# Shaping a minibinder for the ascorbate-specific PTS system EIIA component

The binder covers a patch of the ascorbate-specific PTS system EIIA component where a largely hydrophobic helix face meets neighbouring loops. Two histidines and an arginine lie towards one end.

Target sequence: MIRDWLTPDKIKVINSIDSWENAVRLAAEPLLMQGYIAGSYIEAILQSHKELGPYYVLAPGLAMPHARPEQGVLRNGLSLLHIKEGVSFGSEENDPIYVVIMLCARSGNEHITMIGELAEIFSDQQKLHRLLNADDSKAIQAVID

Starting binder, with 69 residues and three helices: SPREEVRRKAELAEREAKRFLEEGDEAALIDASFLALYLVIAIPAGRATERVVERVKRLKRIFEEYLRQ

Every structure and binding outcome here is computed rather than measured. Each step alters the working design, meaning the best design so far.

## Step 1

Q: Is F34T predicted to be affinity-enhancing, affinity-reducing or neutral?

A: Affinity-enhancing. On binder helix 2, F34 rests against target M64, H66, H111 and I115. Threonine gives up the methionine and isoleucine contacts but hydrogen-bonds to both histidines, suggesting that a small polar side chain suits this spot better than a large ring. F34T joins the working design.

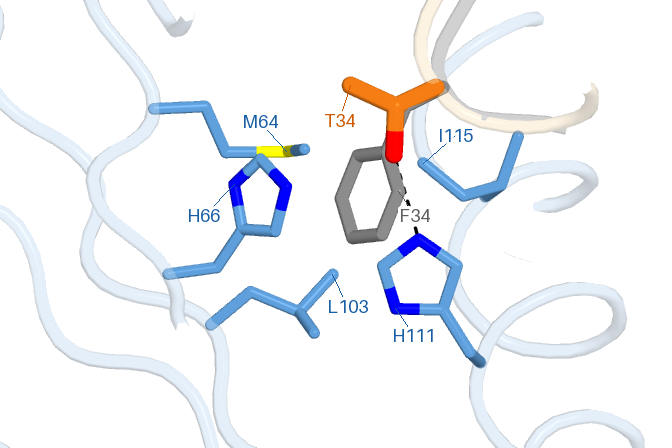
F34T, with the old side chain in gray, the new one in orange, and target residues including M64, H66, H111 and I115 in blue. Throughout, dashed lines are the polar contacts of just the one model drawn; only those that persist from model to model count as bonds in the text.

## Step 2

Q: Does A27L/Y38M/F63G weaken or strengthen predicted binding?

A: It weakens it. Binder L27 leans on target R68 and M38 keeps the contact with target L58, but glycine removes the helix 3 ring that covered target I112. That loss, along with glycine's tendency to loosen helices, may outweigh the added packing. The changes are dropped.

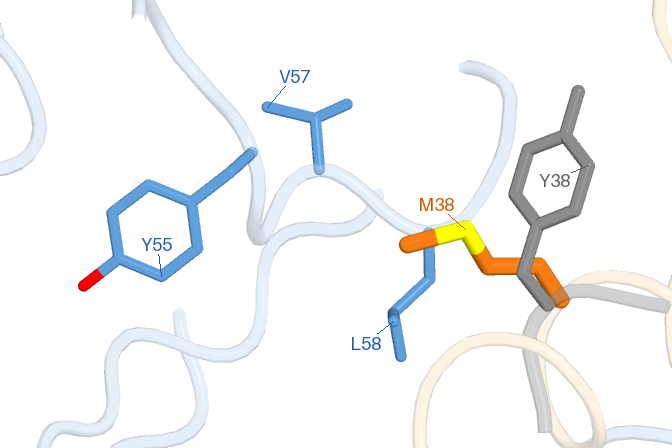
Y38M beside target Y55, V57 and L58.

## Step 3

Q: Does T34Y/V40S/I41L favour binding or disfavour it?

A: The prediction disfavours it. Binder S40 stays marginal, and L41 meets target L58 and F122 as isoleucine did. Binder Y34 recovers the original phenylalanine's contacts and hydrogen-bonds to target H111, but loses the bond to target H66. Renewed bulk by the histidines is a plausible cause, and the working design stands.

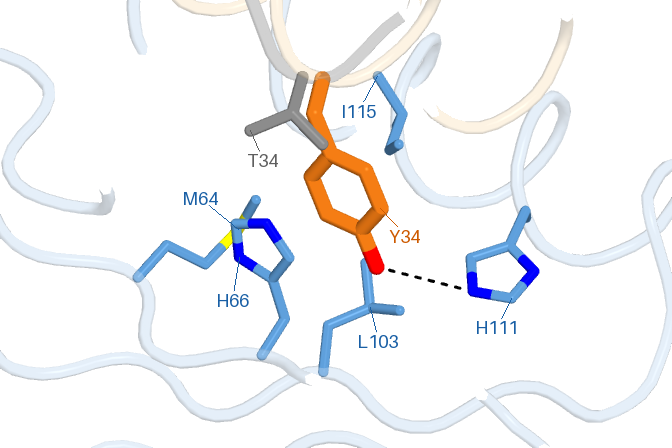
T34Y among target M64, H66, H111 and I115.

## Step 4

Q: Does E26Y/I30M/F63Y raise predicted binding?

A: It doesn't; it lowers it sharply. Binder Y26 still hydrogen-bonds to the backbone of target G108, M30 still meets target P69, G108 and H111, and Y63 still covers target I112. Such similar contacts do not explain the drop. The variant is set aside.

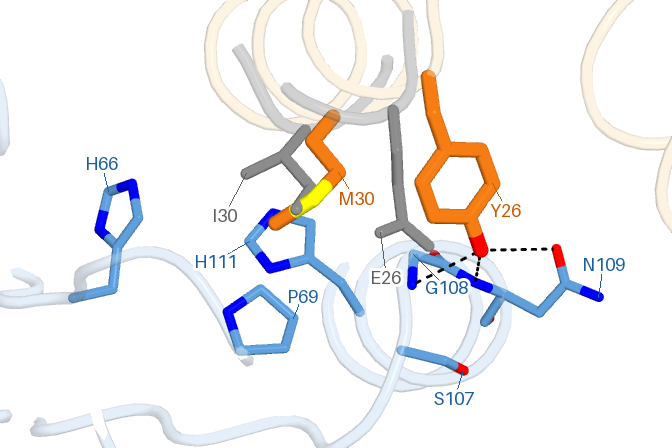
E26Y/I30M near target P69, S107, G108 and H111.

## Step 5

Q: How does I30V/Y38T/L67W classify for predicted affinity?

A: Strongly affinity-reducing, so it is discarded. The shorter binder V30 keeps target H111 but no longer reaches P69 or G108. Binder W67 trades target N109 and I112 for T113, while T38 stays on target L58. Thinner packing around the start of the target helix may be responsible.

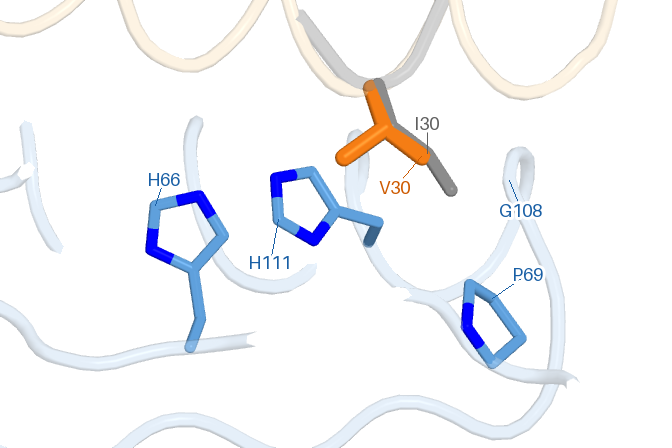
I30V beside target H66, P69, G108 and H111.

## Step 6

Q: Is K9L/S33Y/L37M expected to weaken or strengthen binding?

A: To weaken it greatly, and it is not kept. The binder can no longer be placed reliably, so its new contacts are unknown. Beforehand, binder K9 skims target V57, S33 lies close to the target helix, and L37 nestles among target L58, M64, I115, L118, A119 and F122. Tyrosine might crowd that helix, or methionine might fit the hydrophobic patch poorly.

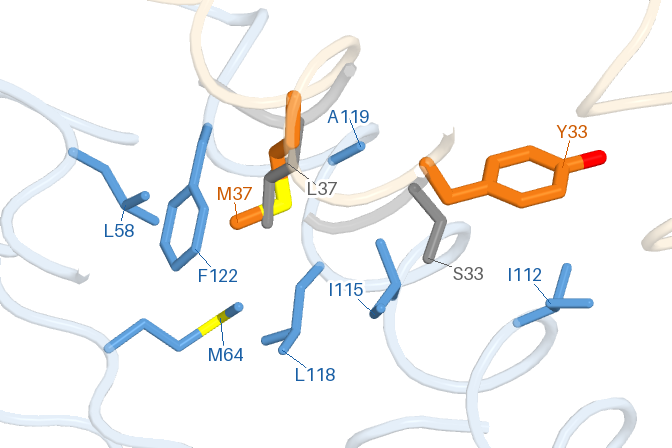
S33Y/L37M with target L58, M64, I112, I115 and F122.

## Step 7

Q: Does I30M/V40I/P44A favour or disfavour modelled binding?

A: It favours it. Binder I40 settles against target A119, which valine only grazed. Binder M30 retains target P69, G108 and H111, while A44 stays against target S123 and Q125 but loses a backbone hydrogen bond to the latter. Fuller hydrophobic packing may help, although no single change can take the credit. All three enter the working design.

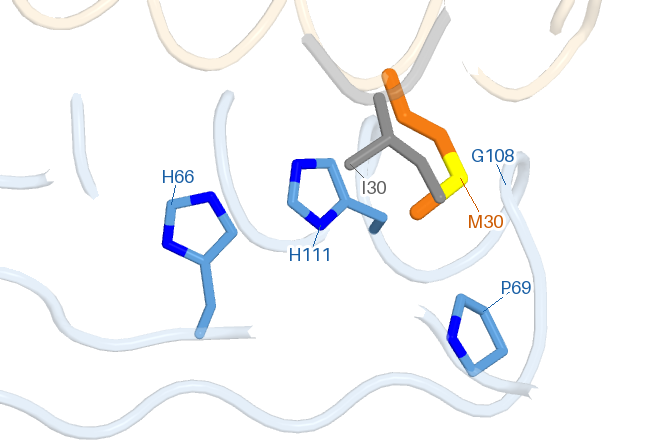
I30M beside target H66, P69, G108 and H111.

## Step 8

Q: Does R47K raise binding?

A: It doesn't; predicted binding is flat. In a binder loop, R47 brushes target A59 and P60, and lysine brushes only P60. Keeping the charge at such a peripheral site probably alters little. R47 stays.

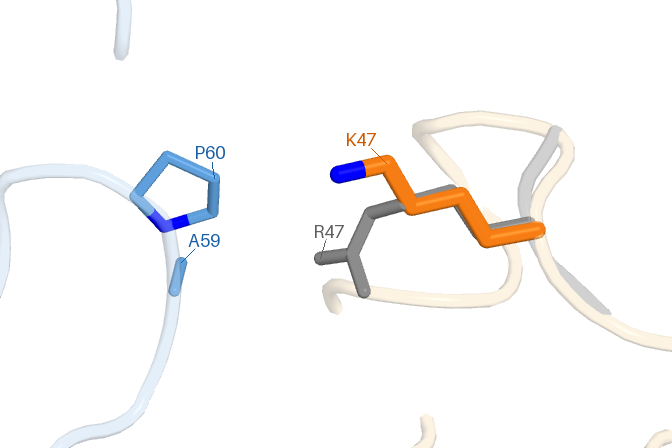
R47K near target A59 and P60.

## Step 9

Q: Is P2M affinity-enhancing, affinity-reducing or neutral?

A: Neutral, by prediction. At the start of binder helix 1, either residue rests against target E93, whose charged side chain presumably offers little to a longer hydrophobic partner. The working design keeps P2.

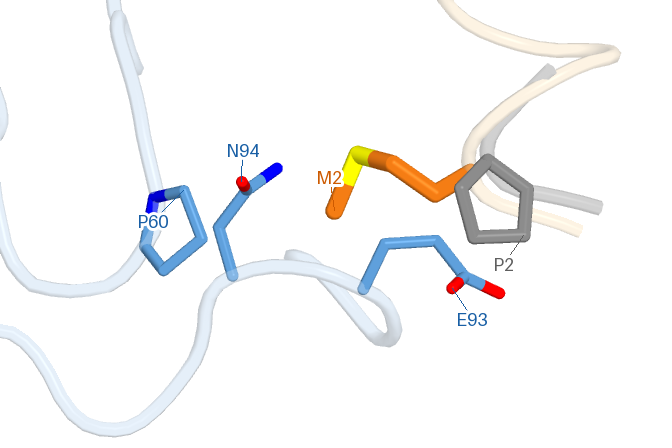
P2M near target P60, E93 and N94.

## Step 10

Q: Does P2M/E5Y/L29N weaken or strengthen computed binding?

A: It weakens it severely, leaving no dependable bound arrangement. P2M was neutral alone, and binder E5 only skirts target E93 and N94, whereas binder L29 sits on target I112. Making that hydrophobic contact polar is a likely cost, though the new tyrosine could also contribute. Nothing is carried forward.

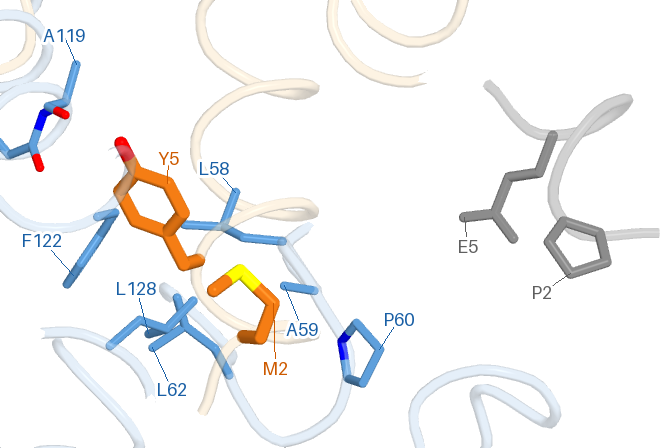
P2M/E5Y overlaid on the working design's pose, with target L58, P60, L62 and F122 among the residues drawn.

## Step 11

Q: Does E5D favour predicted binding or disfavour it?

A: Neither, it seems. Shortening this helix 1 side chain removes its faint contact with target E93 and N94, which apparently contributes little. E5 remains.

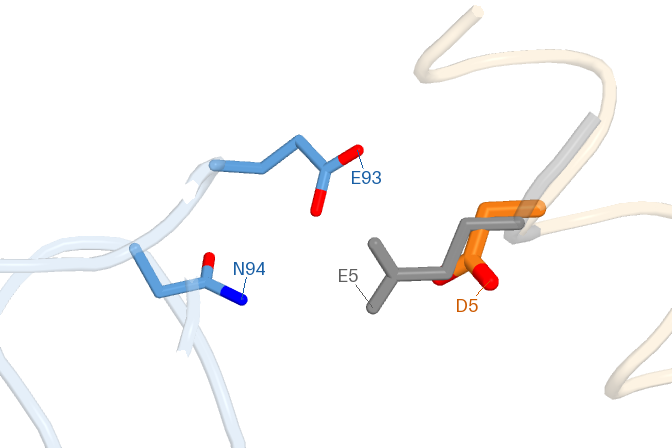
E5D near target E93 and N94.

## Step 12

Q: Is Y38R/Y66R/L67I expected to raise binding?

A: No, to lower it. Binder R38 and I67 keep their predecessors' partners. Binder Y66 lies across target G108, N109 and I112 and hydrogen-bonds to the N109 backbone, whereas arginine touches and bonds to N109 alone. Losing the ring's broad coverage probably hurts, and the working design is unchanged.

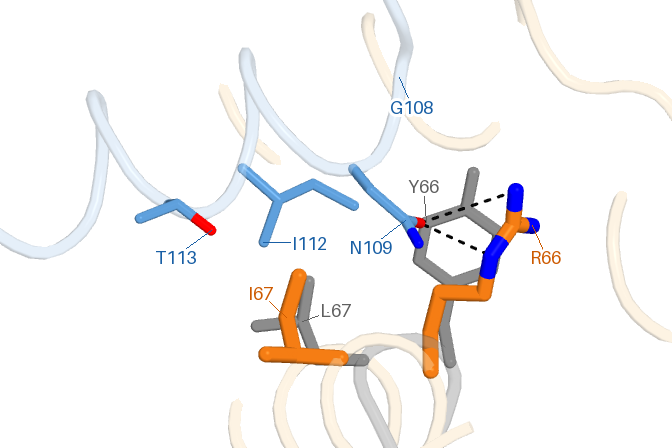
Y66R/L67I beside target G108, N109, I112 and T113.

## Step 13

Q: Which way does S1D/L37V/F63W move predicted affinity, if at all?

A: It is strongly affinity-reducing. Binder D1 makes no lasting contact, and W63 stays on target I112. Binder V37 keeps target L58, I115 and F122 but loses M64, L118 and A119, suggesting that it underfills the patch. Binder Y66 also loses its hydrogen bond to target N109, so the damage may be shared. The changes are dropped.

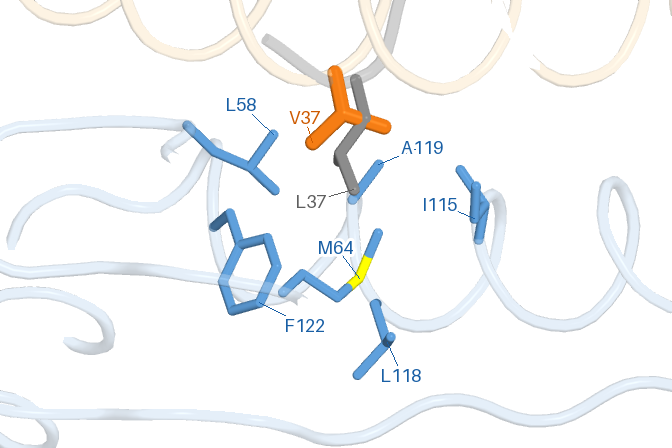
L37V among target L58, M64, I115, L118, A119 and F122.

## Step 14

Q: Does S1Y/A44L/R47Y weaken or strengthen binding?

A: It weakens predicted binding substantially. Binder Y1 reaches target A59 and P60, while Y47 loses touch with them. Binder L44 rests on target S123 and makes a backbone hydrogen bond to Q125. However, binder I40 leaves target A119 and binder I41 leaves target L58, so extra bulk at the rim may disturb the seating of helix 2. The variant is set aside.

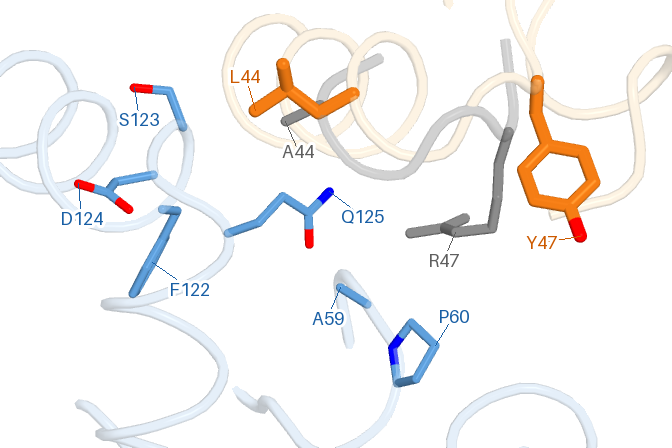
A44L/R47Y near target A59, P60, S123 and Q125.

## Step 15

Q: Does M30L favour or disfavour modelled binding?

A: Neither, apparently. Leucine keeps target P69, G108 and H111 and adds I112, while binder T34 loses its hydrogen bond to target H111. Gains and losses may cancel, and M30 stays.

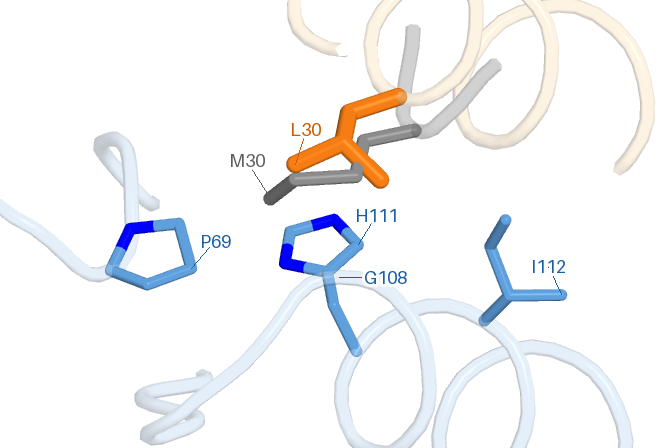
M30L beside target P69, G108, H111 and I112.

## Step 16

Q: Does Y38K raise predicted binding?

A: It doesn't; binding holds level. Lysine still lies against target L58 and adds a hydrogen bond to the backbone of target Y55. Its carbon chain seems an adequate substitute for the ring, but the working design retains Y38.

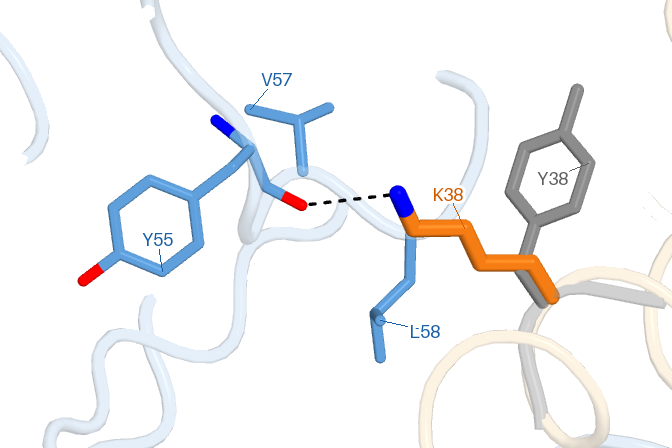
Y38K beside target Y55, V57 and L58.

## Step 17

Q: Is M30L/S33D/F63E predicted to enhance affinity, reduce it or leave it alone?

A: To reduce it greatly, with no trustworthy placement of the binder. M30L was neutral alone, which points towards the two acids. Binder S33 lies near target H111, I112 and I115, and F63 covers target I112, so burying charges on this mostly hydrophobic surface is probably costly. The variant is discarded.

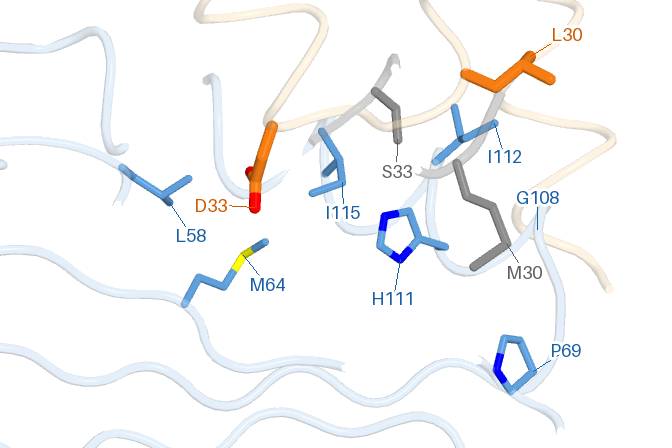
M30L/S33D overlaid on the working design's pose, with target P69, G108, H111, I112 and I115.

## What this target wants

The best design carries I30M/T34 in place of the starting I30 and F34, together with V40I/P44A. These changes come from steps 1 and 7, and the result is predicted to bind far better than the start.

Final sequence: SPREEVRRKAELAEREAKRFLEEGDEAALMDASTLALYLIIAIAAGRATERVVERVKRLKRIFEEYLRQ

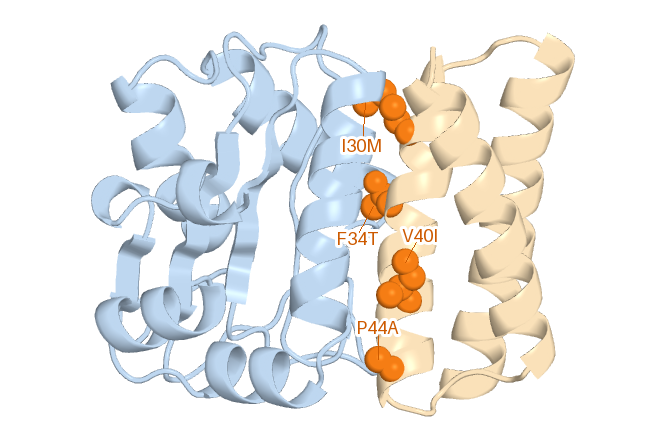
The final complex, with the target in pale blue, the binder in pale orange and the side chains changed by I30M/F34T/V40I/P44A as orange spheres.

The predictions favour a hydrophobic face on binder helix 2, with L37 filling the patch around target L58, M64, I115 and F122, flanked by binder I40 and I41. They prefer small, polar threonine to an aromatic ring at binder position 34, facing target H66 and H111. Methionine or leucine serves at binder position 30, and tyrosine or lysine at 38. Binder D31 forms a salt bridge with target R68, though its importance is untested.

Target I112 appears to want hydrophobic cover from binder L29, F63, Y66 and L67, with the tyrosine also bonding to the backbone of target N109. Single changes at peripheral binder positions 2, 5 and 47 make little predicted difference.

The predictions argue against shrinking binder L37, placing bulk or charge at position 33, stripping the cover from target I112, and crowding the rim near binder position 44. Each of these warnings is an inference from changes made in combination.